# Editing an antibody Fv against carbonyl reductase family member 4

A surface that mixes acids, lysines, small hydrophobic groups and exposed backbone poses a chemical problem: a side chain that suits one neighbour may sit badly with the next. This site on carbonyl reductase family member 4, from Sauria, presented such a mixture to an antibody Fv. All structures and binding effects described here were computed, not measured, and may be mistaken.

Target, possibly a single domain of the protein: MSKVCAVFGGSRGIGQAVAQLLAQKGYCVAVIARNLDRAQATVDGLGAGHLALSCDITKEEAIQKTFKEIENKLGHISCLVNAAGINRIRPQGQEKQKTWNQD

Starting Fv: VH: QVQLQQSGSELVRPGASVKLSCKASGYTFTGSDVHWVKQRPGQGLEWIGTIDELTGFTYYDEKFKNKATLTVDTSSSTAFMQLSSLTSEDSAVYFCTRLIFYRPRRTRELYWGQGTLVTVSA VL: QAVVTQESALTTSPGETVTLTCRSSTGAVKASHYANWVQEKPDHFFTGLIGDTSNRMPGVPARFSGSLIGHKAALTITGAQTEDESVYFCALQRNRRLVFGGGTKLTVL

In silico complex, binder last:
Amino acid sequence: MSKVCAVFGGSRGIGQAVAQLLAQKGYCVAVIARNLDRAQATVDGLGAGHLALSCDITKEEAIQKTFKEIENKLGHISCLVNAAGINRIRPQGQEKQKTWNQD
Amino acid sequence: QVQLQQSGSELVRPGASVKLSCKASGYTFTGSDVHWVKQRPGQGLEWIGTIDELTGFTYYDEKFKNKATLTVDTSSSTAFMQLSSLTSEDSAVYFCTRLIFYRPRRTRELYWGQGTLVTVSA
Amino acid sequence: QAVVTQESALTTSPGETVTLTCRSSTGAVKASHYANWVQEKPDHFFTGLIGDTSNRMPGVPARFSGSLIGHKAALTITGAQTEDESVYFCALQRNRRLVFGGGTKLTVL
């Protein structure tokens, strides 16, 4: 079963390129952005089995709900890519064992 | 086996409200996307809206955002749709569907309830 | 606003191969749209046939298959039977929304 990677800021720029590379390497990718349409556009280019999500990363509750949704729909998150430029992105209950740059 | 059981038919007066239910069984985790769908006689299927069973987030088609209200009770695996200010245009069969994410294969399978007939008396 | 288009009606005969198509107004149908095919039987009885473009739902006969062909989603019935006469809908998922085609009435003579 493919490992799951969450890519915040994955709708454009470096985040989009990382999401594309991770999908090519066989990862199951959750692409998170403020604009769901843009996140979905990235996922459309990745093929099936990936997930587009919107999240207001200025809101801690939104970030934690996003992690719960990814784990429910895709499974355990093995890596986190933060291309959104905010240091507040981390999963609840796993923050002791993860870093923001686990690539 | 996933099964969706919808509430029984409704006969209601114009201007009233009705609350339809959809109970799921046969799977062991929450987190399905619950879609509600309208079918009028001789017409196709119209998507009304979606509720994420885990988060409670709702998404509505513009035509229905002031007509339908979607909720869930995750403890009973039951989704609800309330239709308000009923008119004859609301007479239809209403379906719940669940898009179930099977994590081991990450497949997305759409399951259908049996439908609930709503008749708004003229 | 996306519009999903299907043939309004198709006619086939027992034993023939028939293909129903599902096109999107916003562009090519892709795997990320998770095309679903559902069959409507009398009395508004809906049964899922195909999920995730090509994944046959449990209990669905092997003569039903799904694919992406020419920028469309396709449902192919290989060796149609008289019991296959019904209305078939495709559904595309995008942005947590579900968009249905208008349905194809399949007649098997």
């Amino acid at each position: 079963m493919s490992k799951v990677c969450a890519v915040f800021g994955g709708s454009r720029g470096i985040g989009q390129a990382v999401a594309q590379l991770l999908a090519q390497k066989g990862y199951c990718v959750a692409v998170i952005a403020r604009n769901l349409d843009r996140a979905q556009a990235t996922v459309d280019g990745l093929g099936a089995g990936h997930l587009a999500l919107s999240c207001d990363i200025t809101k801690e509750e939104a970030i934690q709900k996003t992690f719960k949704e990814i784990e429910n729909k895709l499974g355990h998150i093995s890596c986190l890519v933060n291309a959104a430029g905010i240091n507040r992105i981390r999963p609840q209950g796993q923050e002791k064992q993860k870093t923001w740059n686990q690539d | 086996q996933v099964q969706l059981q919808q509430s029984g038919s409704e006969l209601v007066r114009p201007g009233a409200s009705v609350k339809l239910s959809c109970k799921a069984s046969g799977y062991t985790f929450t987190g399905s996307d619950v879609h509600w769908v309208k079918q009028r006689p001789g017409q196709g299927l119209e998507w009304i809206g979606t509720i994420d069973e885990l988060t409670g987030f709702t998404y509505y088609d513009e035509k229905f955002k002031n007509k339908a209200t979607l909720t869930v009770d995750t403890s009973s695996s039951t989704a609800f749709m309330q239709l308000s200010s009923l008119t004859s245009e609301d007479s239809a069969v209403y379906f719940c569907t669940r898009l179930i994410f099977y994590r081991p294969r990450r497949t997305r399978e759409l399951y259908w309830g049996q439908g609930t007939l709503v008749t708004v008396s003229a | 606003q996306a519009v999903v288009t299907q043939e309004s009606a198709l006619t086939t005969s027992p034993g023939e191969t028939v293909t129903l198509t599902c096109r999107s107004s916003t562009g090519a149908v892709k795997a990320s749209h998770y095309a679903n095919w559902v069959q409507e039987k009398p009395d508004h009885f809906f049964t899922g046939l195909i999920g995730d473009t090509s994944n046959r739902m449990p209990g669905v006969p092997a003569r039903f298959s799904g694919s992406l062909i020419g920028h469309k989603a396709a449902l192919t019935i290989t060796g149609a039977q008289t019991e296959d006469e019904s209305v078939y809908f495709c559904a595309l998922q995008r942005n947590r929304r579900l968009v249905f085609g208008g349905g194809t009435k399949l007649t098997v003579l």

Binder residues are marked VH or VL, and numbering is sequential along each chain. At the start, VH gathered around target K73, near the end of one helix, while VL met a second helix at target Q40 and D44 and the loop beyond it. Each mutant was made from the running best and compared with it.

## VL S32→D + VL N95→P

VL S32→D + VL N95→P scored below the starting design and was dropped. VL S32 had hydrogen-bonded to target D44, and VL N95 to target D37. The mutant could not be placed reliably, so its contacts were unknown. Aspartate may have repelled target D44, and proline cannot donate a hydrogen bond, but their effects could not be separated.

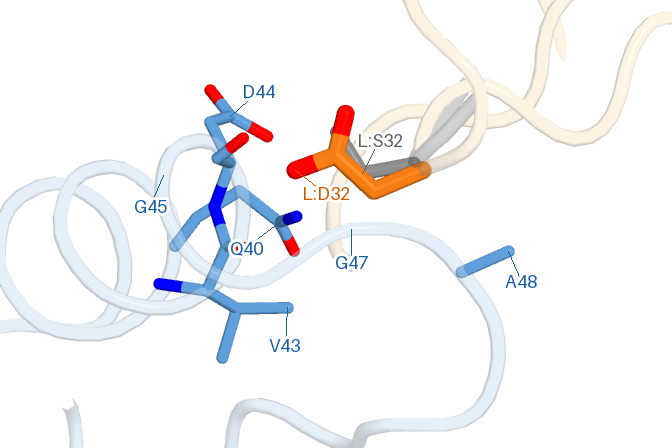
VL S32→D is overlaid on the earlier pose near target V43 and D44, with the old side chain gray, the new one orange and target residues blue. The close-ups each come from a single predicted structure, whose polar contacts are dashed; the description keeps to bonds found in a majority of the models.

## VH D52→R + VH F101→L

The pair VH D52→R + VH F101→L was predicted to be damaging and was not kept. Both original residues had engaged target K73, the aspartate through a salt bridge and the phenylalanine through packing. No dependable model of the complex emerged. Placing a positive charge beside that lysine was a plausible cause, although the pair could not establish it.

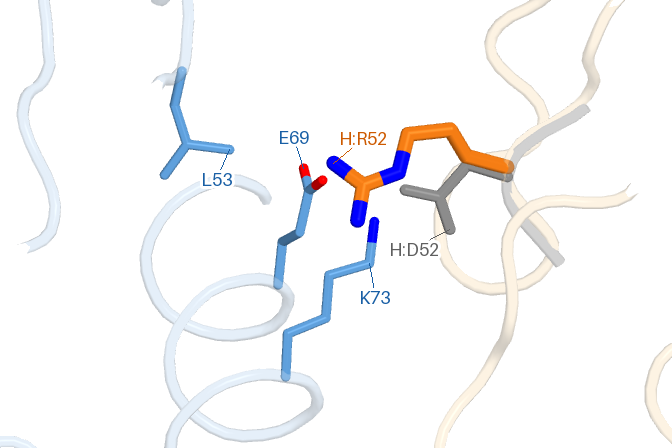
VH D52→R is overlaid on the earlier pose beside target L53, E69 and K73.

## VH F57→N + VH R103→K

With VH F57→N + VH R103→K, the modelled interface improved, giving a new running best. In CDR-H2, VH F57 had only grazed target K65, and asparagine grazed both K65 and E69. In CDR-H3, lysine still lay against target N72, K73 and L74, but lacked arginine's contact with G75 and its hydrogen bond to the E71 backbone. These contacts did not explain the gain, and neither edit could be credited alone.

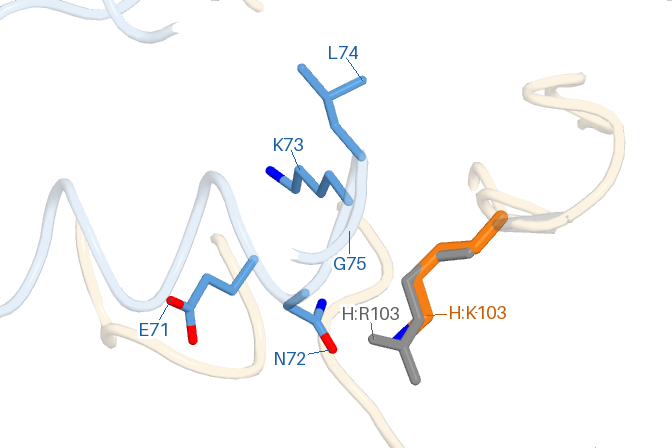
VH R103→K is shown with target E71 through G75.

## VL S32→N

VL S32→N was predicted to be tolerated, with no clear gain, so serine stayed. In CDR-L1, asparagine kept the hydrogen bond to the target D44 backbone but traded serine's other D44 contacts for packing against G47 and A48. VL Y34 also lost its bond to the target H50 backbone. Gains and losses may have cancelled.

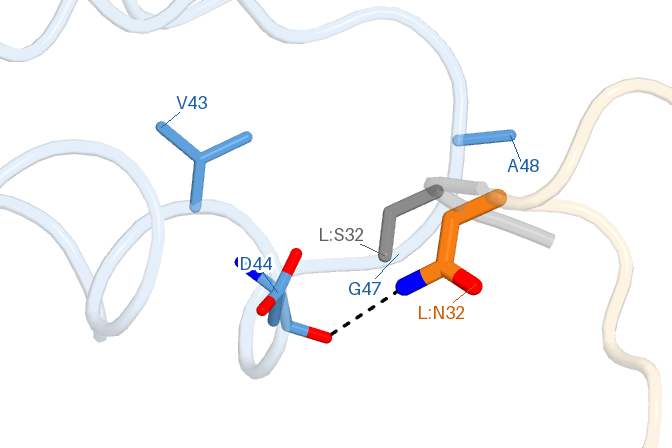
VL S32→N is shown with target V43, D44, G47 and A48.

## VL R96→H

The VL R96→H mutant scored about level with the running best and was set aside. This CDR-L3 arginine had formed a salt bridge with target E69 while lying near the positive K73. Histidine hydrogen-bonded to target E69 instead, perhaps giving up attraction and repulsion together. Elsewhere, VL K30 gained contact with target D44, while VH K103 lost some packing and VH R108 lost its bond to the target H50 backbone.

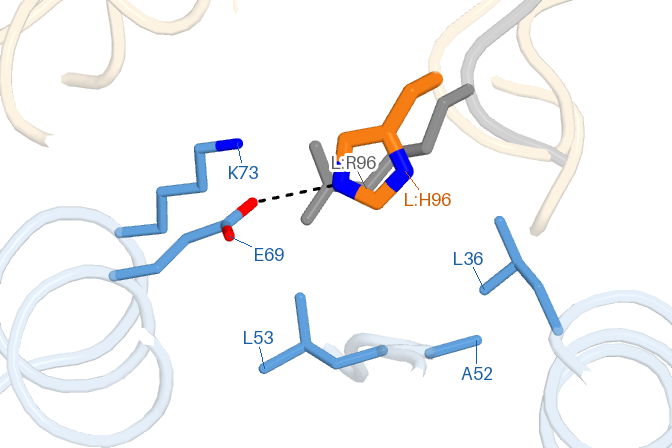
VL R96→H appears among target L36, E69 and K73.

## VL K30→R + VL A31→Y

The modelled interface deteriorated with VL K30→R + VL A31→Y, and both edits were discarded. The original CDR-L1 residues had only brushed target D44 and A48, respectively, whereas their larger replacements packed against them. The added contact brought no benefit and did not explain the decline.

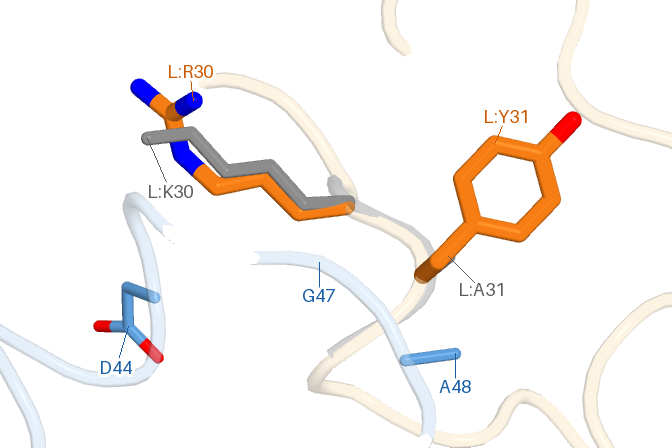
VL K30→R + VL A31→Y is shown with target D44, G47 and A48.

## VL K30→N

VL K30→N left predicted binding essentially unchanged and was not adopted. Asparagine, like lysine, made only glancing contact with target D44, suggesting that a positive charge here contributed little.

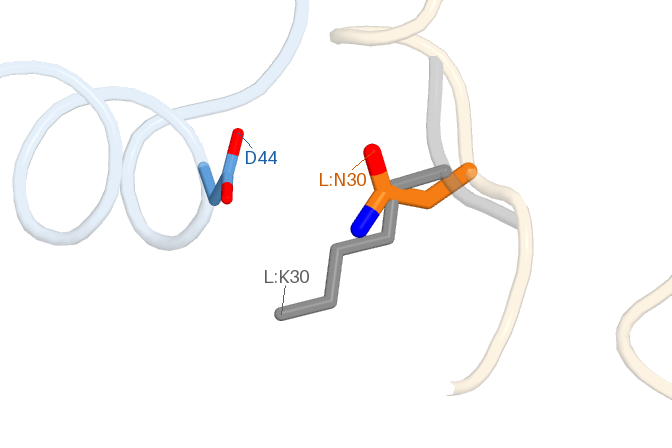
VL K30→N is shown beside target D44.

## VH F101→L

On its own, VH F101→L was predicted to be tolerated, without enough change to displace the running best. Leucine preserved the packing against target K73. Nearby, VH D33 lost its salt bridge to that lysine, VH L54 lost contact with target K68, and VH K103 exchanged packing on target N72 for a bond to its backbone. This neutral result made VH D52→R the likelier source of harm in the earlier pair.

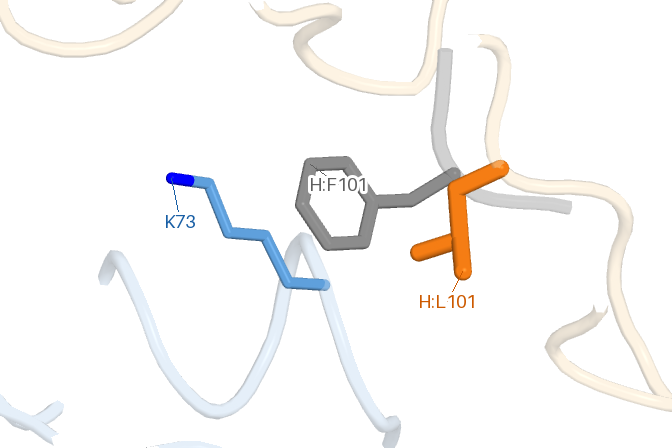
VH F101→L is shown beside target K73.

## VL R96→Y

VL R96→Y was predicted to strengthen binding and entered the running best. Tyrosine replaced the salt bridge to target E69 with a hydrogen bond and packed against both E69 and L36, although VH R108 lost its bond to the target H50 backbone. Histidine had also removed arginine's charge and bonded to target E69, so tyrosine's additional packing probably made the difference.

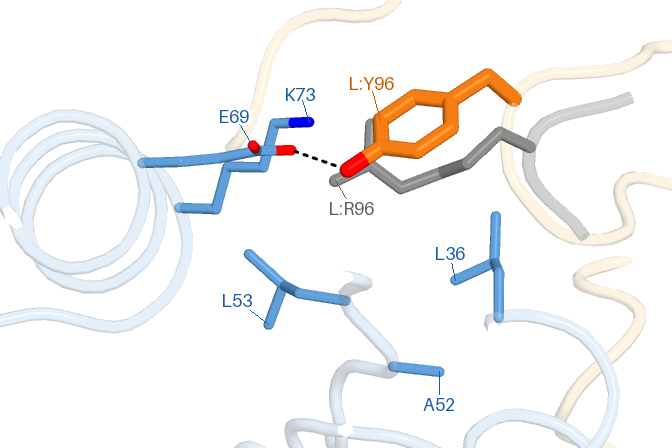
VL R96→Y appears among target L36, E69 and K73.

## VL Y34→L + VL N95→F

The mutant carrying VL Y34→L + VL N95→F scored far below the running best and was dropped. VL Y34 had rested on target A48 and bonded to the G49 and H50 backbone, while VL N95 had touched target L36 and Q40 and bonded to D37. The new complex was too uncertain to assign contacts. Neither replacement side chain can hydrogen-bond, which may explain the large loss, though either edit could have dominated.

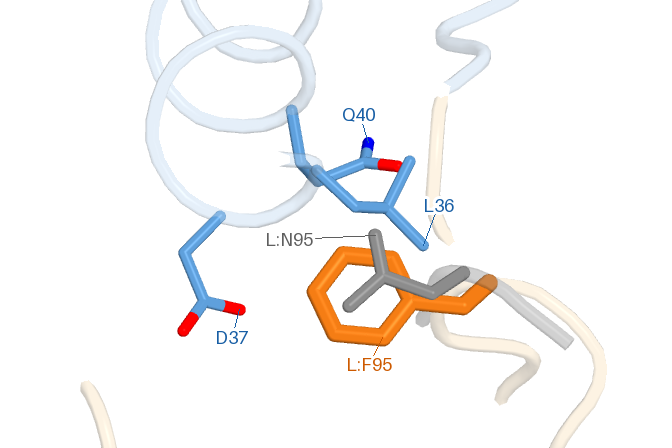
VL N95→F is shown with target L36, D37 and Q40.

## VL K30→Y

VL K30→Y was predicted to weaken binding, so lysine remained. Both residues packed against target D44, and in the other chain VH T55 lost a backbone hydrogen bond with target K65. The local contacts gave no clear cause. Since asparagine had been tolerated, bulk seemed a likelier problem than lost charge.

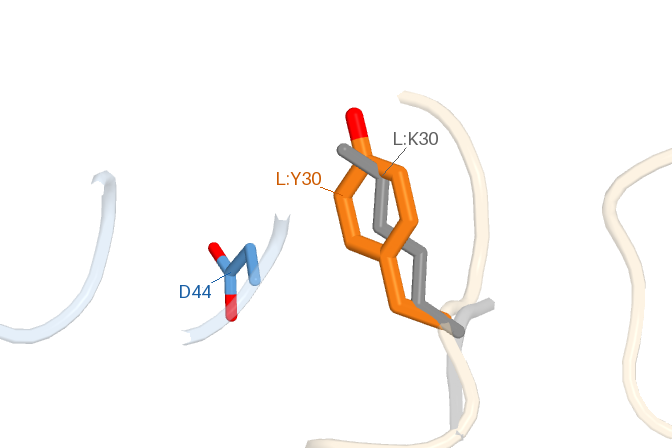
VL K30→Y is shown beside target D44.

## VL N95→L

With VL N95→L, the modelled interface deteriorated, and asparagine was retained. Leucine kept the packing against target L36 and Q40 but met D37 without a hydrogen bond. A nonpolar group probably suited these polar neighbours poorly, and new contact between VH R106 and target M1 did not compensate.

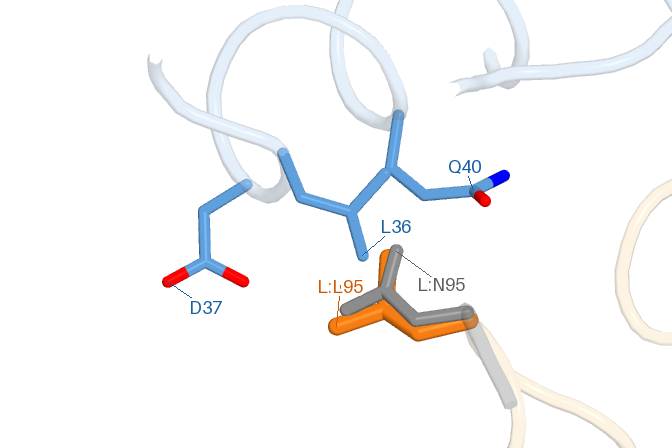
VL N95→L is shown with target L36, D37 and Q40.

## VL L98→W

VL L98→W was predicted to be advantageous and was carried forward. Neither residue at this CDR-L3 position touched the target consistently. However, VL N95 switched its hydrogen bond from target D37 to Q40, and VH R106 gained packing against target M1. The benefit was presumably indirect, perhaps through the larger ring adjusting the loop or the pairing of VH and VL.

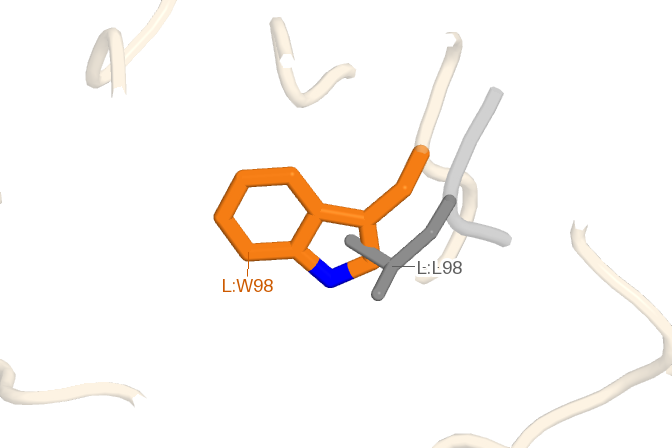
VL L98→W is shown with no target residue near enough to draw.

## VH F101→D

VH F101→D was predicted to be severely damaging and was discarded. Aspartate still lay against target K73 but formed no salt bridge. VH T55 lost its bond with target K65, and VH R106 lost its contacts with target M1 and S2, although CDR-L1 gained some contact. Given leucine's tolerance, this position probably needed a hydrophobic partner for the lysine's aliphatic stem.

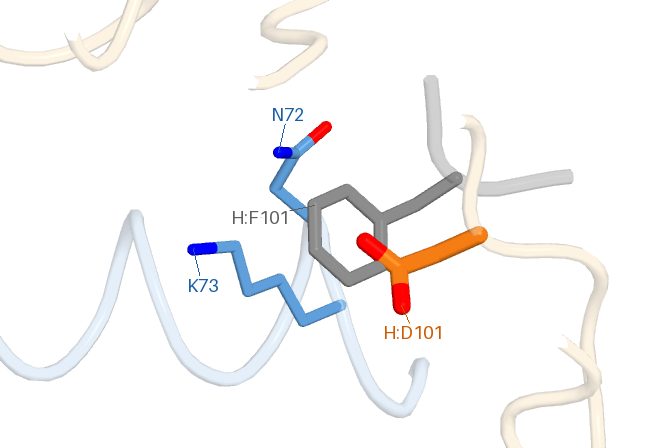
VH F101→D is shown with target N72 and K73.

## VH T30→H + VL S32→V

Together, VH T30→H + VL S32→V scored above the running best, and both were kept. VH H30 made no lasting target contact, whereas threonine had formed a backbone hydrogen bond with target N72. VL S32 had by then packed only against target G47, while valine also reached V43 and D44. The VL N95 bond with target Q40 became a backbone one. Valine's broader packing was a plausible source of the gain, but neither edit was tested alone.

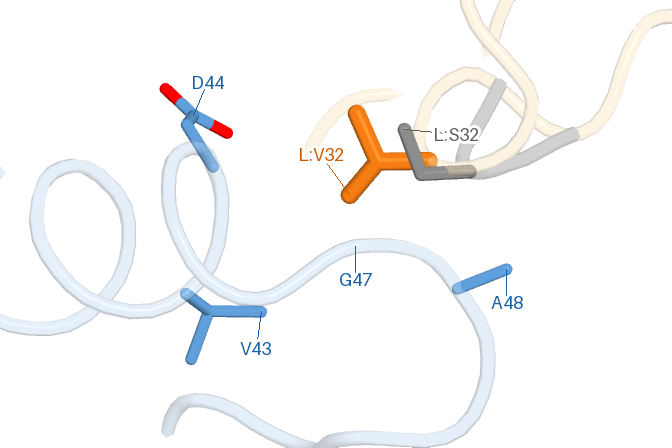
VL S32→V is shown with target V43, D44, G47 and A48.

## The resulting design

The overall best carried VH T30→H + VH F57→N + VH R103→K + VL S32→V + VL R96→Y + VL L98→W. It scored far above the start, and its interface was modelled with confidence.

Its sequence: VH: QVQLQQSGSELVRPGASVKLSCKASGYTFHGSDVHWVKQRPGQGLEWIGTIDELTGNTYYDEKFKNKATLTVDTSSSTAFMQLSSLTSEDSAVYFCTRLIFYKPRRTRELYWGQGTLVTVSA VL: QAVVTQESALTTSPGETVTLTCRSSTGAVKAVHYANWVQEKPDHFFTGLIGDTSNRMPGVPARFSGSLIGHKAALTITGAQTEDESVYFCALQRNYRWVFGGGTKLTVL

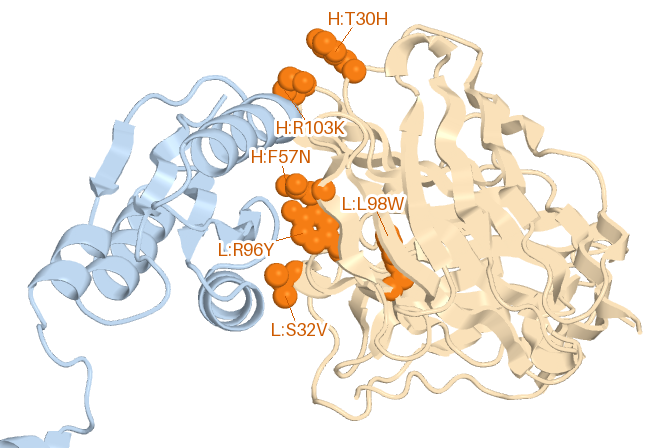
The whole complex is shown with the target pale blue, the binder pale orange and the edited side chains as orange spheres.

## What this target wants from a binder

Around target K73, the predictions favored a division of labour: acids at VH 33 and 52 met the charge, while phenylalanine or leucine at VH 101 supplied packing. VH L54, K103 and R106 extended this patch, with the arginine bonding to exposed target backbone.

On VL, they favored tyrosine at 96 to span target L36 and E69, polar asparagine at 95, and tryptophan at 98 as apparent indirect support. Valine at VL 32 was favored only as part of a pair. VL Y34 held the target loop and VL R94 paired with target D44, though neither was tested in isolation.

The predictions argued against aspartate at VH 101, nonpolar replacements at VL 95 and a bulky ring at VL 30. Less certainly, they disfavored charge reversal at VH 52, an acid at VL 32 and loss of the tyrosine at VL 34.